# Substitutions in a minibinder against a carboxymuconolactone decarboxylase-like protein

The surface this binder covers is a largely hydrophobic patch of helices and loops, bordered by polar and charged side chains. It belongs to the target, a carboxymuconolactone decarboxylase-like domain-containing protein. The binder has 63 residues and three helices.

Target sequence: MSTFNVPKREEVSSNNQAFFDNLEKAVGFVPNLFATYAHSENALGNYLSLSNAKTSLKAKEKEVVNLAVSEVNNCIYCLSAHTAIGKMNGFTDDQILELRAGRASFDDKLDALARLSRNITEKRGATDQNILDNFFEAGWTKENLIDTIVLVGDKTISNYLHRTTQVPVDFPIAKSLEAVEA

Starting binder sequence: SIEEKLEELEEVYENLKKLIKDPDFMSGERADKVFDAFEKEFQKFKDGDYDSIALDNFPNLLA

Co-folded model of the target and the binder:
Amino acid sequence: MSTFNVPKREEVSSNNQAFFDNLEKAVGFVPNLFATYAHSENALGNYLSLSNAKTSLKAKEKEVVNLAVSEVNNCIYCLSAHTAIGKMNGFTDDQILELRAGRASFDDKLDALARLSRNITEKRGATDQNILDNFFEAGWTKENLIDTIVLVGDKTISNYLHRTTQVPVDFPIAKSLEAVEA
Amino acid sequence: SIEEKLEELEEVYENLKKLIKDPDFMSGERADKVFDAFEKEFQKFKDGDYDSIALDNFPNLLA
């Protein structure tokens, strides 16, 4: 049984209530995992500041990273949410399954990004040189690399928060990669 | 650029219109709320409000 509840608006500080209100306005509800940050006075605001910061990565490119990282870290919440977000960004179901596996046969540049994102996460930064070389050869820049690393860290925070707290998933549940491939 | 951002948002809008009819996307009530929130912000963008943090990060604000 989970010992963590998803806080309601009336249960959080006035500062966190403001973040809840902004999320409600922006996306129509407060996703459960964001609400969970509000057990802390400052974690939600600090996380959103990081996550919403300007970056050299486009929205679709962010989803490549998010799906690959979340699969390595085995976060069902983030896999479920980013499957929905990936589809909103135009990825097909089959493309999302590839991205989760750290591949993109349909796009060489995204393939390099997916492979790098998986490798950084699996190796905890001790990235294989050939994968890093391929990332640059595919046309990515040093700025893109740094922003990718920031995003790997960003998604790992969310992955760990869900893995630790086990709050209910409020997106359609992503299927197991093994189950789909079998 | 604004033109590139408009193209991205139009794609999201068209995808979302299809997705809110898909039971595998999310619950009907929640899907409607997500669509309504996006549509309101996107209309502001089309009306010249290009500095919306919500649109800069949508749909990433979901997760």

Every structure here, and every gain, loss or lack of change in binding, is computed rather than measured. Each step modifies the current lead, the best design so far, and its substitutions are carried forward only if it becomes the new lead.

## F25A and N60G

The binder's Phe25, in a loop, rests against the target's Ala84 and Met88, while Asn60 in helix 3 only grazes the target. After F25A and N60G, is the binder predicted to attach better than before?

No, it is predicted to attach less well. Ala25 merely brushes target Pro172, and binder Phe58 also loses contact with Met88. Removing the ring probably uncovers hydrophobic surface, though glycine may also loosen the helix.

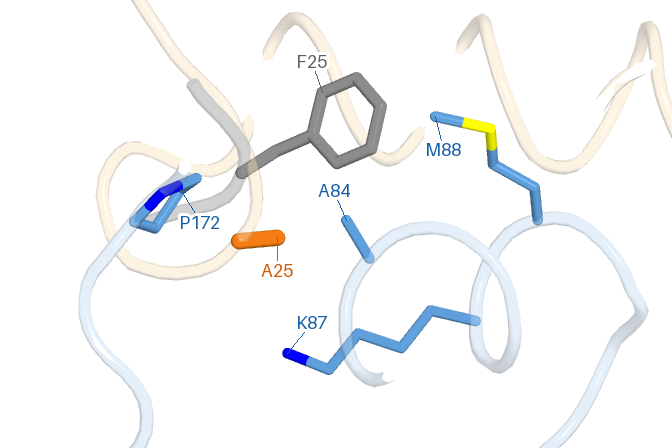
F25A is shown near target Ala84, Lys87, Met88 and Pro172, with the old side chain gray, the new one orange and target residues blue. Only one of the repeated predictions is pictured each time, with dashes for its possible hydrogen bonds; only those that persist from model to model count as bonds in the text.

## D24K and K44Q

The binder's loop residue Asp24 lightly touches target Pro172, and its Lys44, in helix 2, lies near the like charge of target Lys25. Do D24K and K44Q render the modelled binder less effective?

No, it is predicted to be about equally effective. Lys24 keeps the faint contact and Gln44 makes no lasting one, while binder Arg30 loses its salt bridge to target Asp170. That loss may offset any relief from repulsion.

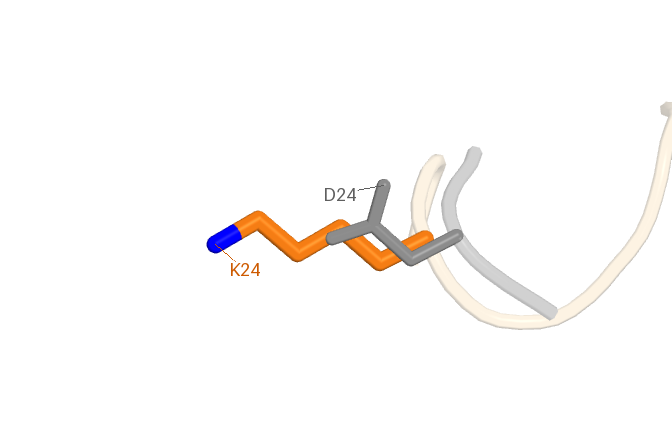
D24K is shown with no target residue near enough to draw.

## P59V and A63W

Binder Pro59, in helix 3, sits against the target's Ile85, Met88 and Asn89. The binder's terminal Ala63 touches target His82 and hydrogen-bonds through its backbone to target Lys155. What is the predicted outcome of P59V and A63W?

Computed binding is impaired. Val59 only skims target Ala59, and Trp63 lies against target Pro31, Ile85 and Phe171. Binder Phe58 and Leu62 lose target Val27 and Phe29, respectively. Despite some new contacts, the pair seems to unseat helix 3.

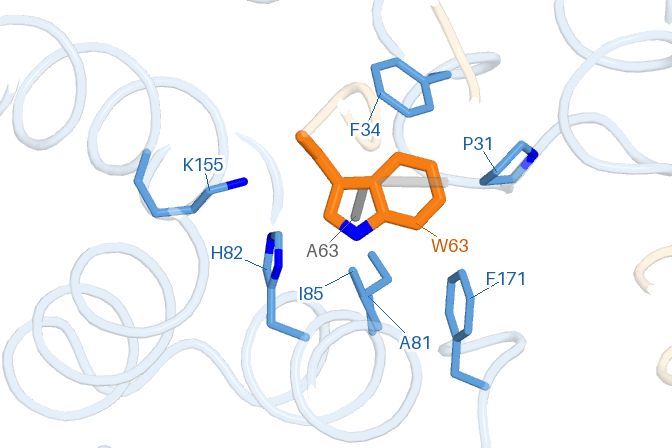
A63W is shown among target Pro31, His82, Ile85, Lys155 and Phe171.

## N60S and L61N

In binder helix 3, Asn60 grazes target Lys62, Glu63 and Ile85, and Leu61 grazes a patch including target Leu23, Val27 and Asn52. Is the target expected to be bound less tightly after N60S and L61N?

No, the prediction is tighter binding, and this design becomes the current lead. Ser60 and Asn61 touch much the same residues just as lightly, so the contacts do not explain the gain.

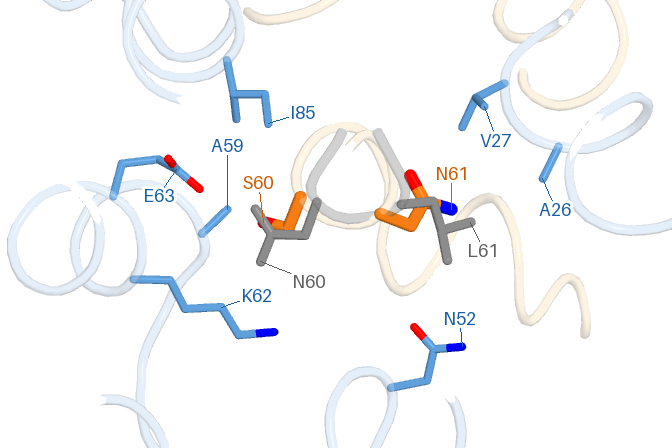
L61N and N60S are shown with target Ala26, Val27, Asn52, Lys62, Glu63 and Ile85.

## L16Y and N61T

Binder Leu16, in helix 1, leans on target Met88, while Asn61 in helix 3 has only glancing contacts. With L16Y and N61T, does the modelled binder attach better?

No, it is predicted to attach far less well. Tyr16 still meets Met88 and Thr61 settles against target Val27, but binder Met26 loses target Phe171 and binder Pro59 loses target Asn89. The larger tyrosine may disturb the fit, or the branched threonine may suit the helix poorly.

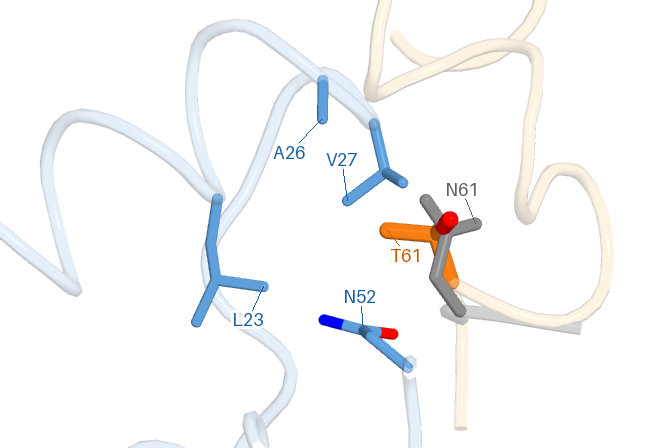
N61T is shown beside target Leu23, Ala26, Val27 and Asn52.

## P59L

Binder Pro59 contacts target Ile85, Met88 and Asn89 from helix 3. Is P59L expected to make the binder less effective?

No, predicted binding is about the same, and proline stays. Leu59 keeps Ile85 and Met88 but misses Asn89. Binder Ser60 gains a hydrogen bond to target Asn52, and binder Phe58 replaces Ala54 against target Ala26. The gains and losses plausibly balance.

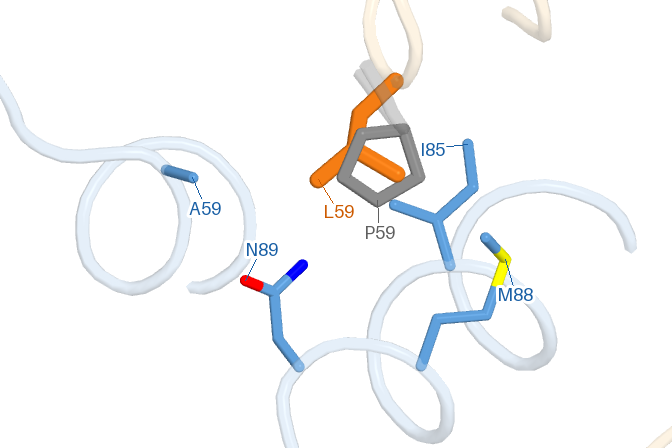
P59L is shown with target Ala59, Ile85, Met88 and Asn89.

## F25M and R30K

The binder's loop residue Phe25 covers target Ala84 and Met88. Its Arg30, in helix 2, lies against target Phe29 and makes a salt bridge to target Asp170 and a hydrogen bond to that residue's backbone. How does computed binding respond to F25M and R30K?

It is predicted to weaken. Met25 keeps the ring's partners, but Lys30 retains only Phe29, and binder Ala63 loses its bond to target Lys155. Flexible methionine may fit less snugly than a ring, or losing Asp170 with nothing in exchange may be costly.

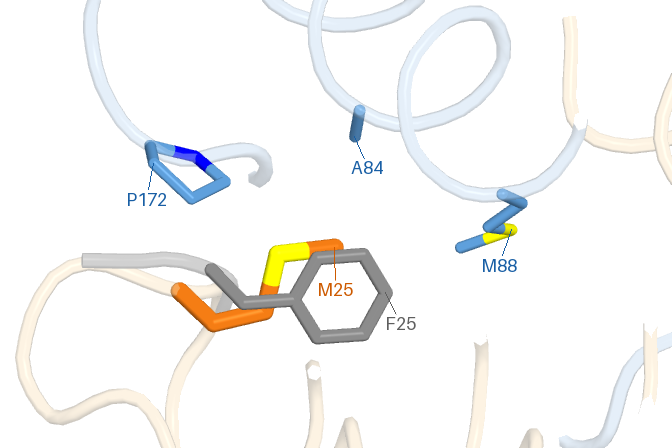
F25M is shown near target Ala84, Met88 and Pro172.

## L19F and K33S

Binder Leu19, in helix 1, touches target Lys87 and Met88, and binder Lys33, in helix 2, lies over target Gly28. Will the modelled target be held less tightly after L19F and K33S?

Yes, the predicted hold is looser. Ser33 still touches Gly28, whereas Phe19 keeps only Lys87. A rigid ring may fit beside Met88 less well than leucine, and serine may weaken helix 2.

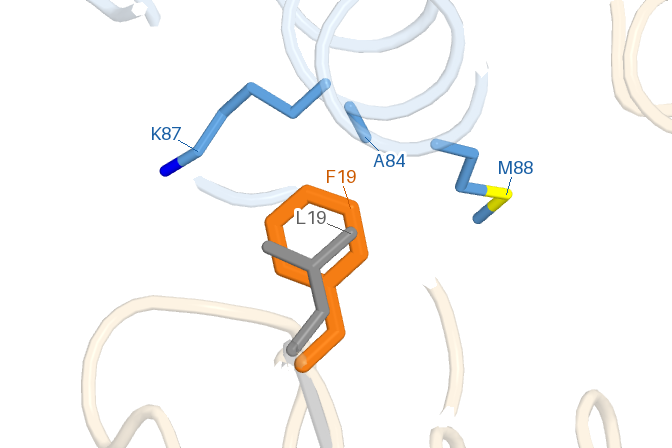
L19F is shown beside target Ala84, Lys87 and Met88.

## L16H and A63Q

Leu16 in binder helix 1 meets target Met88, and the terminal Ala63 engages target His82 and Lys155. After L16H and A63Q, is better attachment predicted?

No, predicted attachment is much poorer. His16 stays on Met88, but Gln63 moves to target Phe34 and hydrogen-bonds to target Ser158. Binder Phe58 and Leu62 lose target Val27 and Phe29, as in the step containing A63W. A larger terminal residue may therefore displace helix 3, and polar histidine may be a poor partner for methionine.

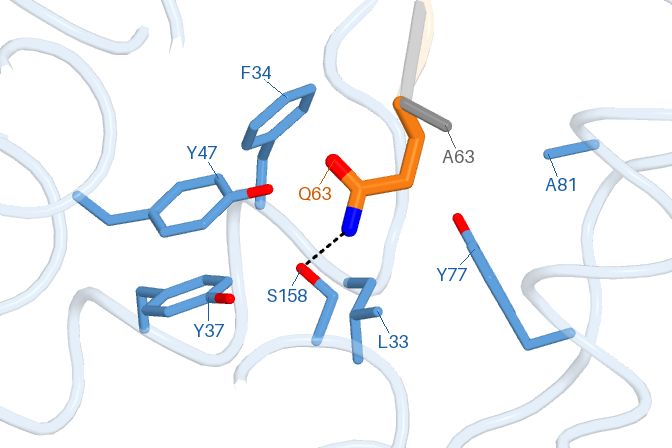
A63Q is shown among target Leu33, Phe34, Tyr37, Ala81 and Ser158.

## A37D

Binder Ala37, in helix 2, sets its methyl group against target Val27. Does A37D render the binder less effective in the prediction?

Yes, it is computed to be less effective. Asp37 leaves Val27 and only brushes target Glu24 and Gly28. Binder Lys33 gains a salt bridge to Glu24 and a hydrogen bond to Gly28's backbone, but these apparently cannot repay putting a charge at a hydrophobic contact.

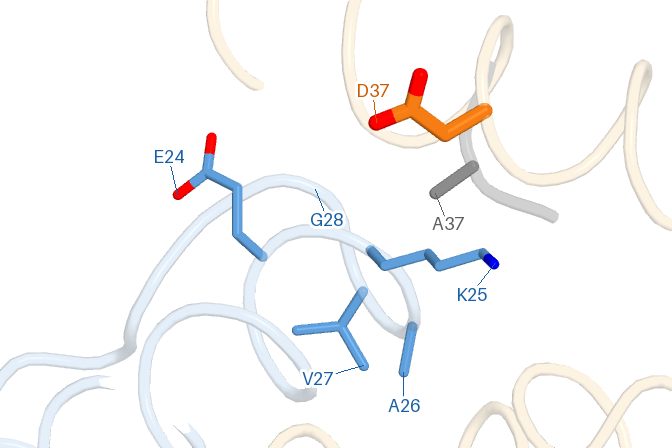
A37D is shown with the target stretch from Glu24 to Gly28.

## K33A and S60Y

Lys33 in binder helix 2 covers target Gly28, and Ser60 in helix 3 skims target Ala59, Lys62, Glu63 and Ile85. What binding outcome is computed for K33A and S60Y?

Predicted binding is severely impaired. Ala33 keeps Gly28, Tyr60 presses against Lys62, and binder Met26 gains target Pro172. These contacts do not account for the drop, although tyrosine may be too bulky here.

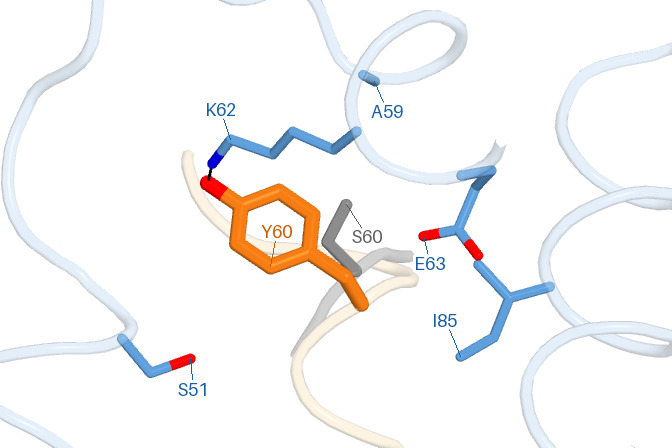
S60Y is shown near target Ser51, Ala59, Lys62, Glu63 and Ile85.

## P59F

Pro59 in binder helix 3 still rests on target Ile85, Met88 and Asn89. Is the target predicted to be bound less tightly after P59F?

No, tighter binding is expected, and P59F joins N60S and L61N in the current lead. Phe59 keeps proline's partners and adds target Ala59. Binder Ser60 and Asn61 now hydrogen-bond to target Asn52, although binder Ala63 loses its bond to target Lys155. The ring probably fills a hydrophobic site that valine and leucine cannot span.

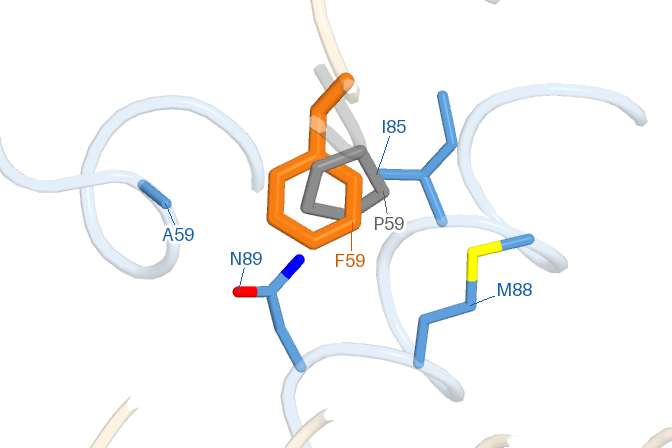
P59F is shown with target Ala59, Ile85, Met88 and Asn89.

## E8D and S60T

Binder Glu8, in helix 1, scarcely reaches target Lys58, while Ser60 in helix 3 hydrogen-bonds to target Asn52. Do E8D and S60T make the modelled binder attach better?

No, predicted attachment is about as before, and neither is kept. Asp8 has no persistent contact, and Thr60 preserves the hydrogen bond. Threonine's hydroxyl seems able to stand in for serine's.

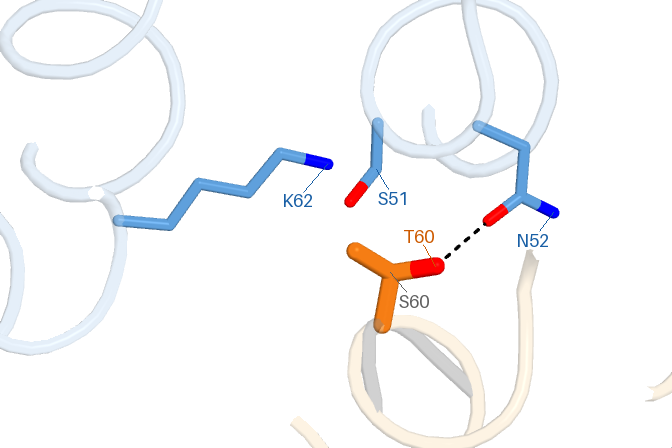
S60T is shown beside target Ser51, Asn52 and Lys62.

## N15W and F59L

Binder Asn15, in helix 1, touches target Met88 and hydrogen-bonds to its backbone. Binder Phe59 spans target Ala59, Ile85, Met88 and Asn89. Are N15W and F59L predicted to leave the binder less effective?

Yes, far less effective in the model. Trp15 contacts target Met88 and Gly90 without the hydrogen bond, and Leu59 keeps only Ile85. The pair likely weakens the hold on Met88 from both helices.

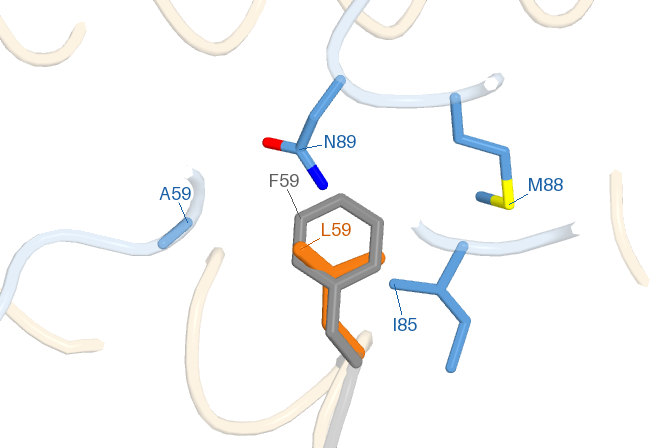
F59L is shown with target Ala59, Ile85, Met88 and Asn89.

## K33L and F59Y

Binder Lys33 lies over target Gly28, and binder Phe59 occupies the site between target Ala59 and Met88. What do K33L and F59Y do to computed binding?

They are predicted to impair it. Both new residues keep the old partners, but binder Asn15 and Leu62 lose their packing against Met88 while binder Phe58 gains it. Tyrosine's hydroxyl may shift the helices, though Leu33 could also contribute.

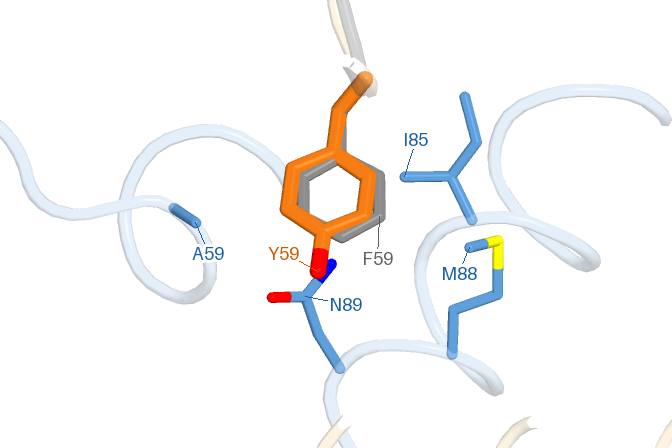
F59Y is shown with target Ala59, Ile85, Met88 and Asn89.

## M26W and A37W

The binder's loop residue Met26 touches target Phe171, and Ala37 in helix 2 meets target Val27. Is a looser hold expected after M26W and A37W?

Yes, the predicted hold is much looser. Trp26 reaches target Phe29, Met88, Phe171 and Pro172 and hydrogen-bonds to the backbone of target Asp170, a bond binder Arg30 loses. Trp37 trades Val27 for target Ala26 and a hydrogen bond to target Lys25's backbone. Despite the added contacts, such large rings may crowd the interface.

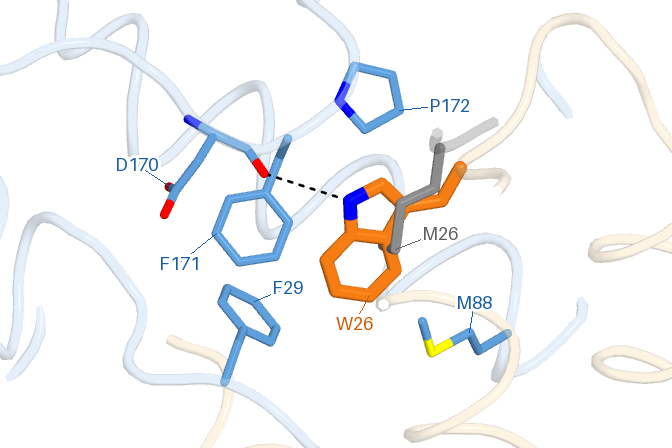
M26W is shown among target Phe29, Met88, Asp170, Phe171 and Pro172.

## S27V and R30N

The binder's loop residue Ser27 has no lasting target contact. Arg30 in helix 2 touches target Phe29 and hydrogen-bonds to target Asp170's backbone. After S27V and R30N, is the binder predicted to attach better?

Yes, predicted attachment improves, and both enter the current lead. Binder Val27 nestles against target Asp170, Phe171 and Pro172. Asn30 gives up the hydrogen bond but keeps Phe29, which binder Met26 now also touches. Valine's new packing plausibly outweighs the lost bond, but neither substitution is tested alone.

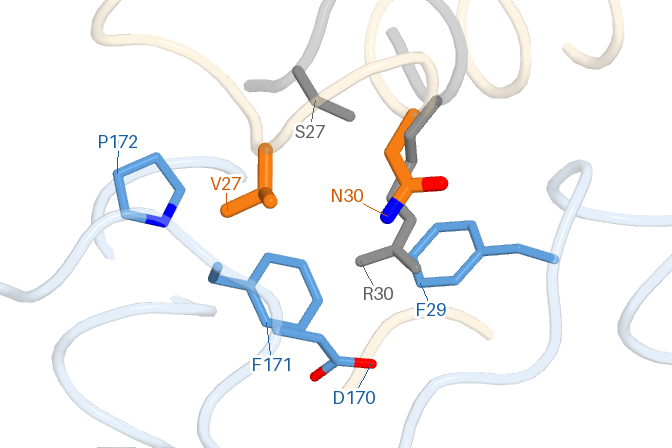
R30N and S27V are shown with target Phe29, Asp170, Phe171 and Pro172.

## V12P

Binder Val12, within helix 1, only brushes target Met88. Will the modelled target be bound less tightly after V12P?

Yes, predicted binding is far weaker. Pro12 grazes target Met88 and Asn89, a minor change in contacts. Proline lacks a backbone amide hydrogen and probably distorts the helix that presents binder Asn15, Leu16 and Leu19.

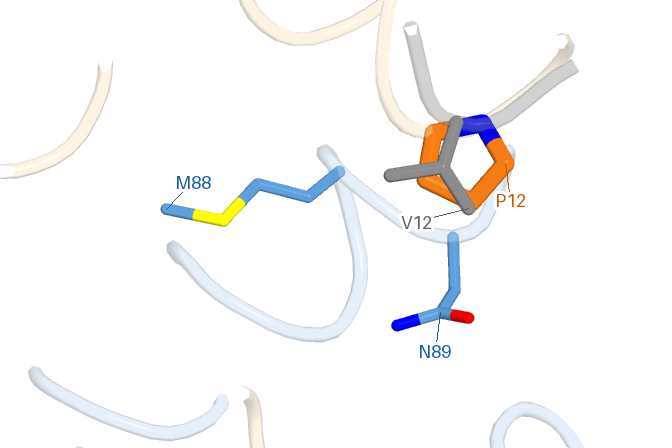
V12P is shown near target Met88 and Asn89.

## The resulting design

The best design overall carries S27V, R30N, P59F, N60S and L61N. It is predicted to bind far better than the starting design, with a confidently modelled interface.

Final binder sequence: SIEEKLEELEEVYENLKKLIKDPDFMVGENADKVFDAFEKEFQKFKDGDYDSIALDNFFSNLA

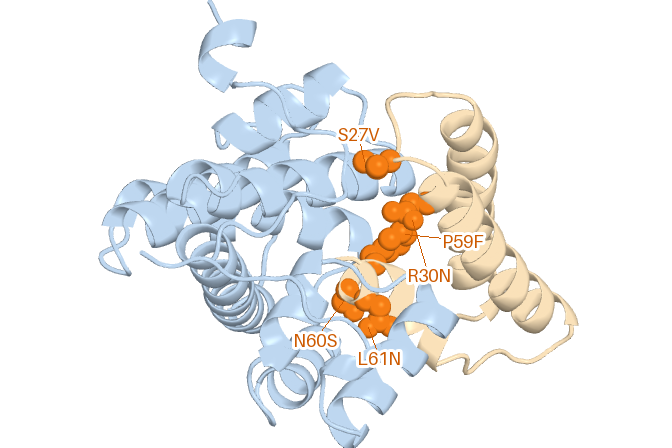
The whole final complex is shown with the target pale blue, the binder pale orange and side chains that differ from the start as orange spheres.

## What does this target want from a binder?

The predictions favor close hydrophobic packing around target Met88, supplied by binder Leu16, Leu19, Phe25, Phe59 and Leu62, with binder Asn15 hydrogen-bonding to the target backbone. Phenylalanine at binder position 59 has the clearest support, because it improves predicted binding on its own.

Along the target's Val27 and Phe29, the favored design keeps a small Ala37 and hydrophobic Met26, Val34, Phe58 and Leu62. Binder Val27 against the target loop around Phe171 is favored together with Asn30. So are compact polar residues at binder positions 60 and 61, facing target Asn52.

The predictions disfavor aspartate at binder position 37 and proline within helix 1. Less certainly, since the evidence comes from paired substitutions, they disfavor large rings at binder positions 15, 16, 19, 26, 37 and 60, removing the ring at 25, and enlarging the terminal Ala63.